# Side-chain replacements in a nanobody against a Bacillota multi-ubiquitin domain-containing protein

A lone tryptophan marks the binding site on this multi-ubiquitin domain-containing protein from Bacillota, amid strands bearing valine, leucine and glutamate. All effects on binding described here are estimated from modeled structures, and none has been tested experimentally.

Target sequence: MEQNFKKVYVGVELEVSPEGKVRPVSITYVDGITYEVDRVRQVTRAHATKVVGTGIRYSIVVKGKDTFLFEDEGKWFVEGHAEN

Starting nanobody: EVQLVESGGGVVQPGGSLRLSCAASGFTFSSYAMYWYRQAAGIERELIAAISPDGSTYYVDSVKGRFTISRDNSENTMYLQMNSLRAEDTGLYYCARIQGPGRPGRIIVNPFGSWGQGTLVTVSS

Numbering is sequential along each chain. The binder's CDR3 loop pairs with a target strand, with Gly105, Ile107 and Val109 forming backbone hydrogen bonds to the target's Val16, Leu14 and Val12, respectively. CDR2 and the framework add further contacts. Each variant carries replacements in the incumbent, the best binder so far, and is compared with it.

## Trp107 and Thr110

Tryptophan in place of Ile107, with threonine in place of Asn110, gives a predicted loss. Ile107 rests against the target's Leu14 and Val16, while Asn110 only grazes its Gly11. The variant cannot be placed reliably on the target. The indole may be too bulky, although threonine could also contribute.

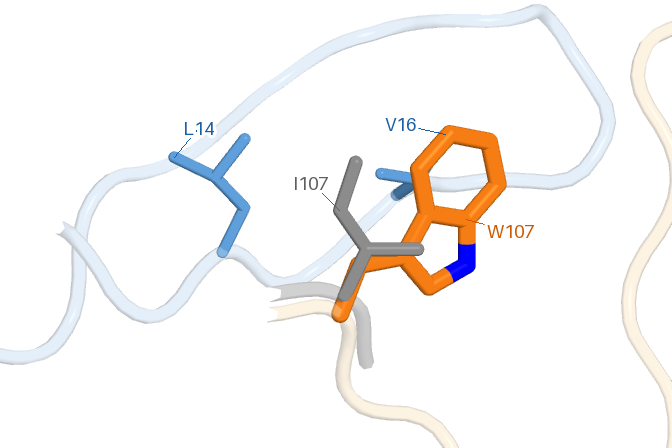
Tryptophan in place of Ile107 beside target Leu14 and Val16, with the old side chain gray, the new one orange and target residues blue. These views use one predicted model apiece and draw its polar contacts as dashes; the discussion ignores those that don't recur across predictions.

## Leu58

With leucine in place of Tyr58, computed binding goes down. This CDR2 tyrosine lies against the target's Leu14 and Val22, and without it the binding mode becomes uncertain. Leucine is also hydrophobic, so the ring's reach or its hydroxyl probably matters.

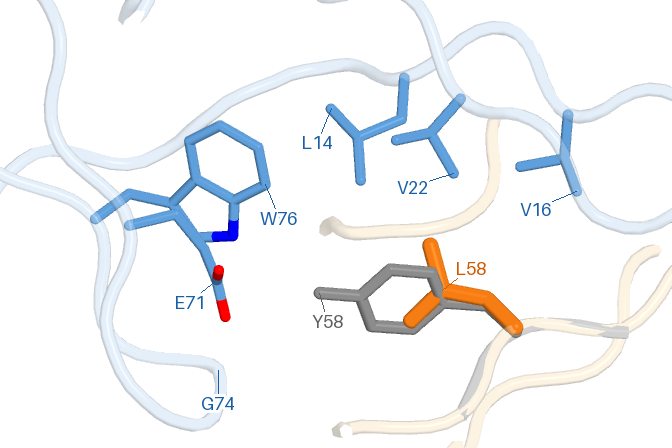
Leucine in place of Tyr58, overlaid on the earlier pose, near target Leu14, Val22, Glu71 and Trp76.

## Leu109 and Met110

Leucine in place of Val109, with methionine in place of Asn110, gives a predicted gain. Leu109 keeps valine's backbone bond and its contacts with target Val12 and Trp76, and also reaches Leu14, which the binder's Ile107 no longer packs against. Met110 settles onto target Gly11 and Thr28.

In CDR2, Ser56 gains a hydrogen bond to the backbone of target Val16, and Tyr58 gains one to Glu71. The longer nonpolar side chains plausibly cover the surface better, though their shares cannot be separated. Both enter the incumbent.

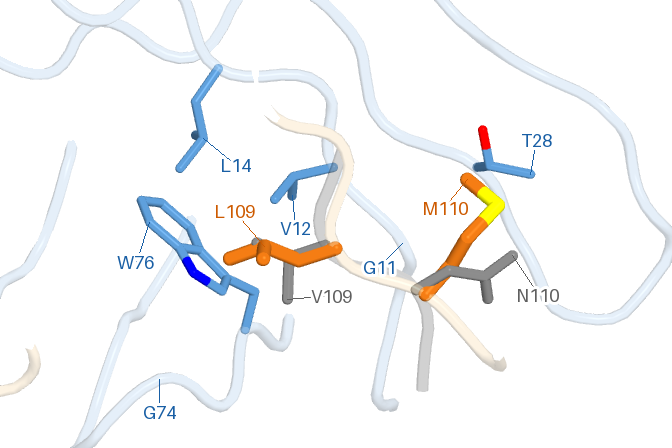
Leucine in place of Val109 and methionine in place of Asn110, with target Gly11, Val12, Leu14, Thr28 and Trp76.

## Asp56 and Phe109

The variant with aspartate in place of Ser56 and phenylalanine in place of Leu109 is predicted to bind far more weakly. No dependable complex emerges. Aspartate brings a charge to where serine bonds with target Val16, and phenylalanine may crowd the target's Val12, Leu14 and Trp76. Either could be responsible.

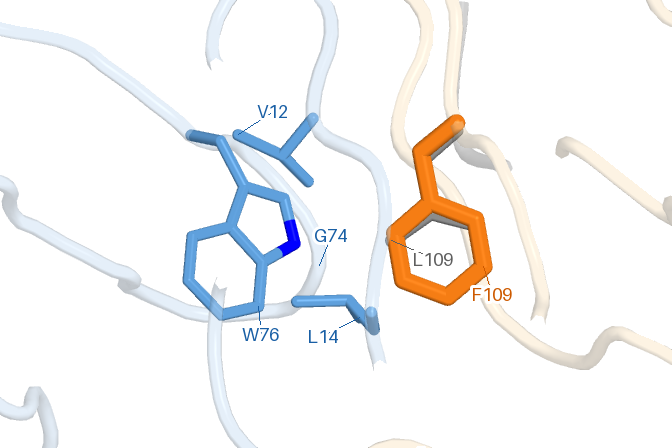
Phenylalanine in place of Leu109, with target Val12, Leu14, Gly74 and Trp76.

## Lys106 and Tyr107

Lysine in place of Arg106 and tyrosine in place of Ile107 are together predicted to be very harmful. Arg106 lies along the target's Glu13 and Glu15, forming a salt bridge with the former, and Ile107 touches its Val16. The new contacts are uncertain. Lysine keeps the charge but lacks arginine's broad hydrogen-bonding group, while an aromatic ring at 107 may again fit poorly.

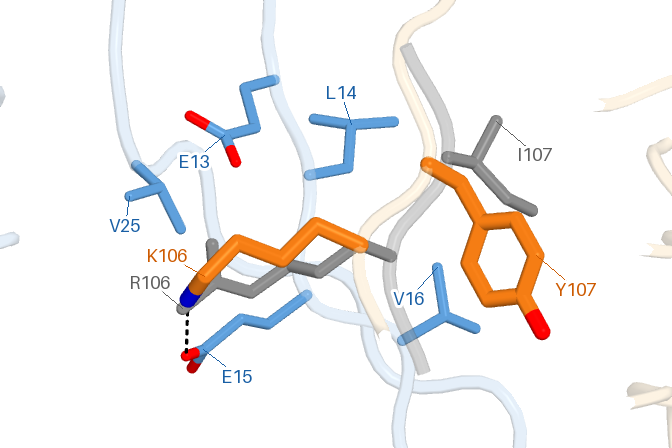
Lysine in place of Arg106 and tyrosine in place of Ile107, with target Glu13 through Val16.

## Arg58 and Ser108

Arginine in place of Tyr58, with serine in place of Ile108, produces a large predicted loss. In the incumbent, Tyr58 meets target Leu14, Val22 and Glu71, and Ile108 leans on Glu13. The variant finds no convincing orientation, perhaps because it sets a charge against nonpolar residues while shrinking a packing side chain.

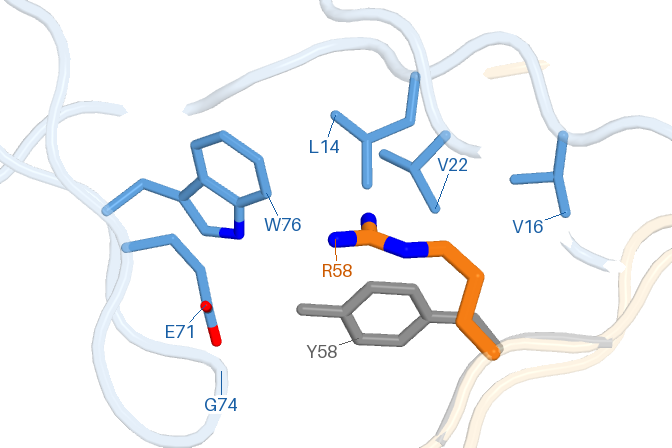
Arginine in place of Tyr58, overlaid on the earlier pose, near target Leu14, Val22, Glu71 and Trp76.

## Tyr105 and Tyr109

With tyrosine in place of both Gly105 and Leu109, computed binding goes down sharply. Both original residues bond to the target strand's backbone, and the variant has no trustworthy placement. Position 105 may need glycine's flexibility, or the ring at 109 may lack room.

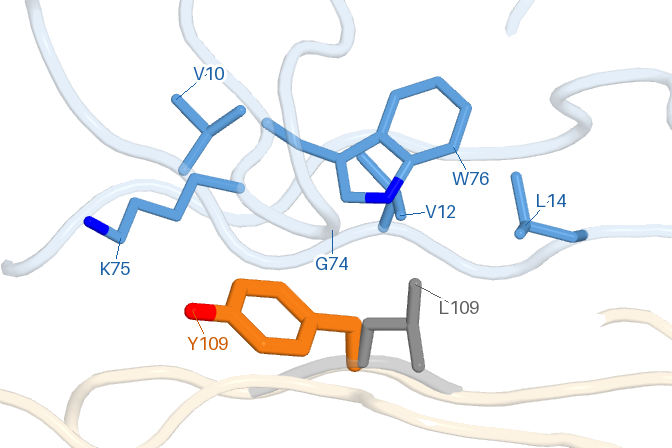
Tyrosine in place of Leu109, with target Val10, Val12, Leu14 and Trp76.

## Asn56

Asparagine in place of Ser56 produces a large predicted gain. It preserves the hydrogen bond to the backbone of target Val16 and extends packing from that residue to Ser17 and Pro18. The longer, neutral amide appears to cover more surface while still satisfying the backbone. This variant becomes the incumbent.

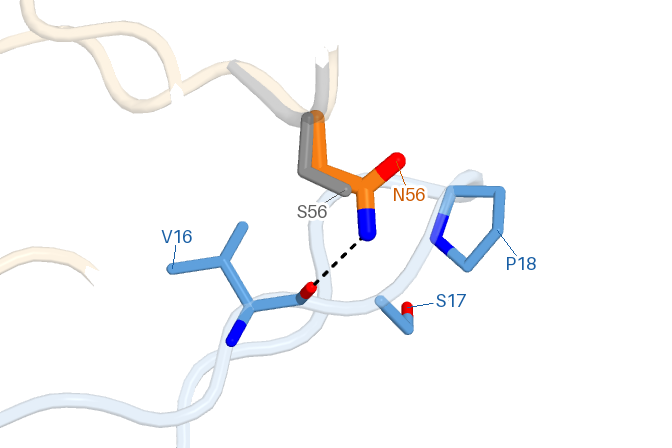
Asparagine in place of Ser56, with target Val16, Ser17 and Pro18.

## Arg98 and Gly111

The variant with arginine in place of Ile98 and glycine in place of Pro111 is predicted to bind more tightly. Contacts do not explain this: position 98 has no steady partner on the target before or after, and glycine gives up proline's contact with target Val10. Both replacements are carried forward.

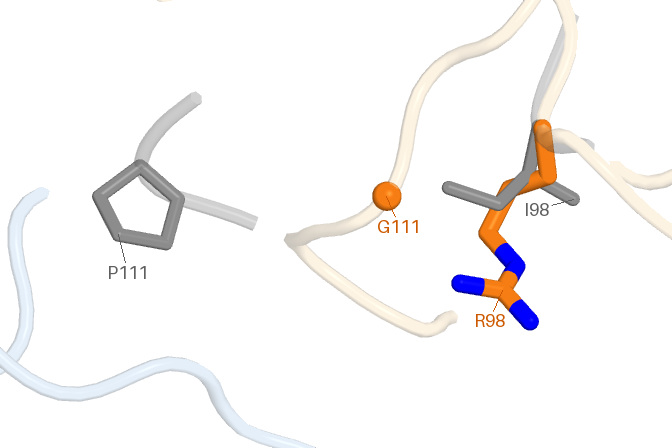
Arginine in place of Ile98 and glycine in place of Pro111, with the old binder overlaid on the new pose.

## Gly56 and Asn110

Glycine in place of Asn56 and asparagine in place of Met110 are jointly predicted to be harmful. Position 56 now merely brushes target Val16, Ser17 and Pro18, and position 110 likewise loosens from Gly11 and Thr28. The lost packing seems to outweigh new contacts elsewhere, including a backbone bond from binder Thr57 to target Ser17.

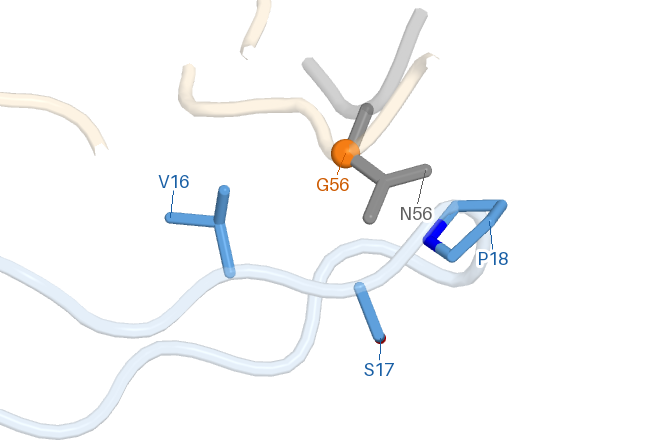
Glycine in place of Asn56, with target Val16, Ser17 and Pro18.

## Asn103 and Thr108

With asparagine in place of Arg103 and threonine in place of Ile108, computed binding goes down. Position 103 hardly reaches target Glu13 in either form, whereas Thr108 loses most of isoleucine's contact with it. The binder's Tyr58 and Leu109 also stop packing against target Trp76. This suggests, without isolating, a role for the larger side chain at 108.

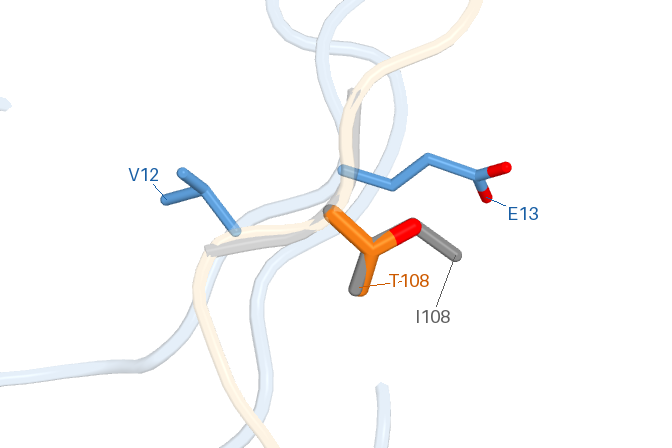
Threonine in place of Ile108, with target Val12 and Glu13.

## Tyr105 and Glu109

Tyrosine in place of Gly105, with glutamate in place of Leu109, brings a large predicted loss. The modeled complex is unreliable. Burying a carboxylate among the target's Val12, Leu14 and Trp76 is probably costly, but the loss of glycine may also count.

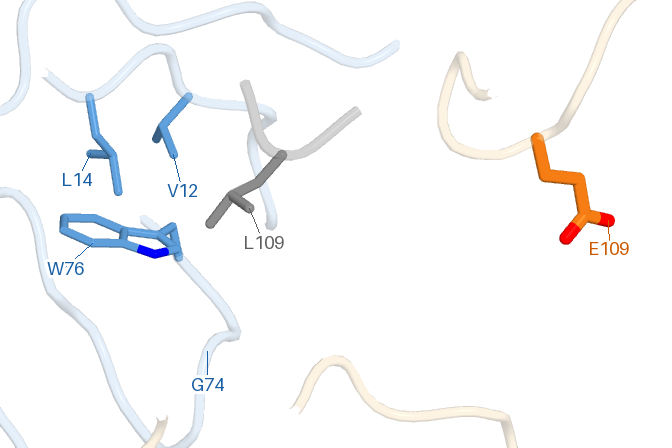
Glutamate in place of Leu109, overlaid on the earlier pose, near target Val12, Leu14 and Trp76.

## Ile109

Isoleucine in place of Leu109 is predicted to be harmless, leaving binding about level. It retains the backbone bond and packing with target Val12 but loses Leu14 and Trp76, so those two contacts seem dispensable for a similar aliphatic residue. The incumbent keeps leucine.

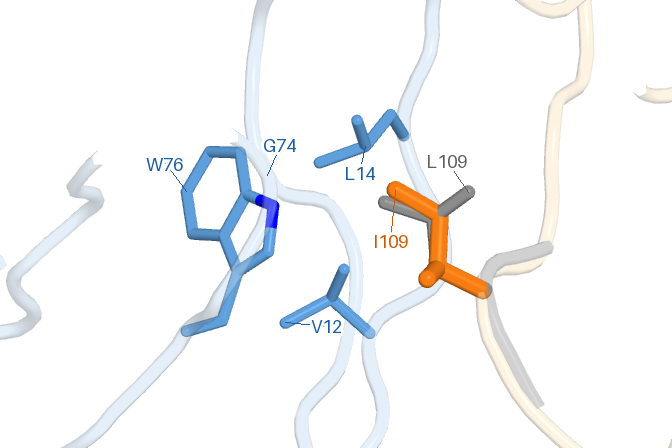
Isoleucine in place of Leu109, with target Val12, Leu14 and Trp76.

## Glu107

With glutamate in place of Ile107, the nanobody is predicted to bind far more weakly. Isoleucine bonds to the backbone of target Leu14 and rests on Val16, whereas the variant has no well-defined binding mode. A negative charge probably suits neither these nonpolar partners nor the target's nearby glutamates.

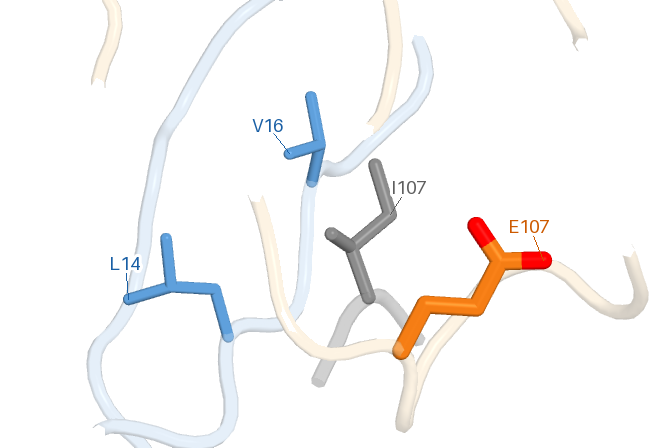
Glutamate in place of Ile107, with target Leu14 and Val16.

## Leu103 and Tyr109

Leucine in place of Arg103, combined with tyrosine in place of Leu109, is predicted to be very harmful. Arg103 only skims the target, while Leu109 is closely engaged, and the new contacts cannot be assigned. Every variant with an aromatic residue at 109 fares badly, which suggests crowding, although each carries a second replacement.

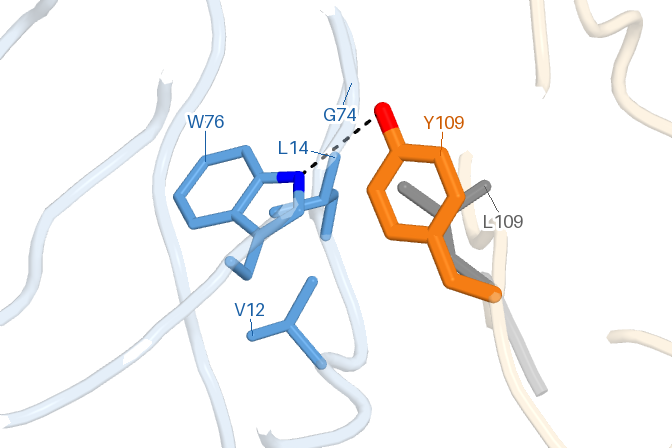
Tyrosine in place of Leu109, with target Val12, Leu14 and Trp76.

## Pro109

Proline in place of Leu109 sends computed binding steeply down. It still touches target Leu14 and Trp76 but loses both the backbone bond and the packing with Val12, and binder Met110 leaves target Thr28. Proline has no amide hydrogen to donate, so broken strand pairing is the likely cause.

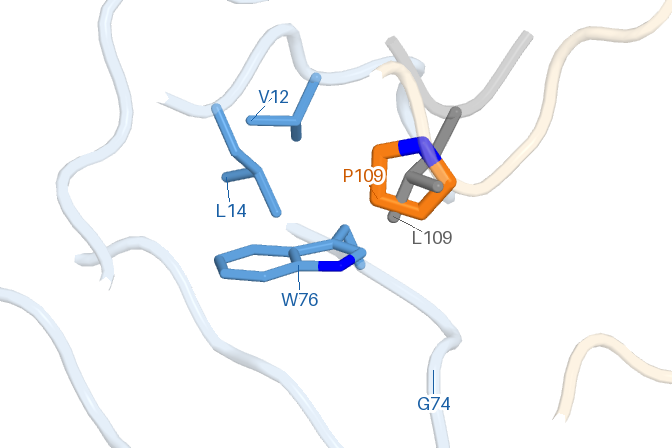
Proline in place of Leu109, with target Val12, Leu14 and Trp76.

## The resulting design

The best design carries Asn56, Arg98, Leu109, Met110 and Gly111. Its interface is modeled with confidence, and it is predicted to bind far more tightly than the starting nanobody.

Final sequence: EVQLVESGGGVVQPGGSLRLSCAASGFTFSSYAMYWYRQAAGIERELIAAISPDGNTYYVDSVKGRFTISRDNSENTMYLQMNSLRAEDTGLYYCARRQGPGRPGRIILMGFGSWGQGTLVTVSS

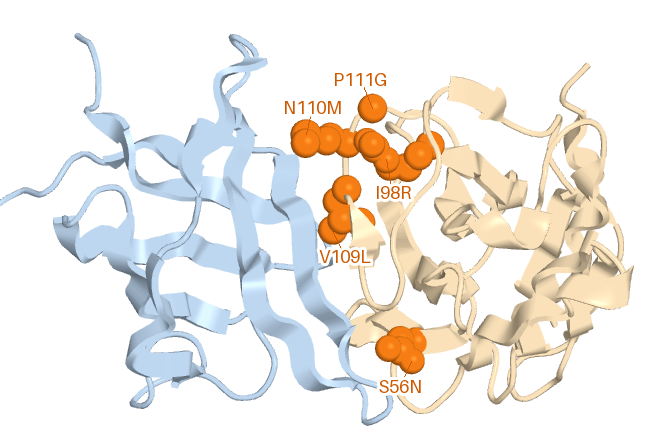
The final complex, with the target pale blue, the binder pale orange and side chains that differ from the start as orange spheres.

The predictions favor a binder whose CDR3 backbone pairs with the target's Val12, Leu14 and Val16. Along that loop they favor keeping glycine at 105, arginine at 106 opposite target Glu13, and isoleucine at 107 and 108, followed by leucine or isoleucine at 109 and methionine at 110. Arg98 and Gly111 help as a pair without steady target contact, and several of the other preferences also rest on paired replacements.

In CDR2, the predictions favor asparagine at 56, covering target Val16 through Pro18, and tyrosine at 58, which combines nonpolar packing with hydrogen bonds to target Glu71 and Trp76. They argue against aromatic or acidic residues at 107 and 109, against shrinking the side chains at 56, 58, 108 and 110, and against proline at 109, where the backbone pairs with the target.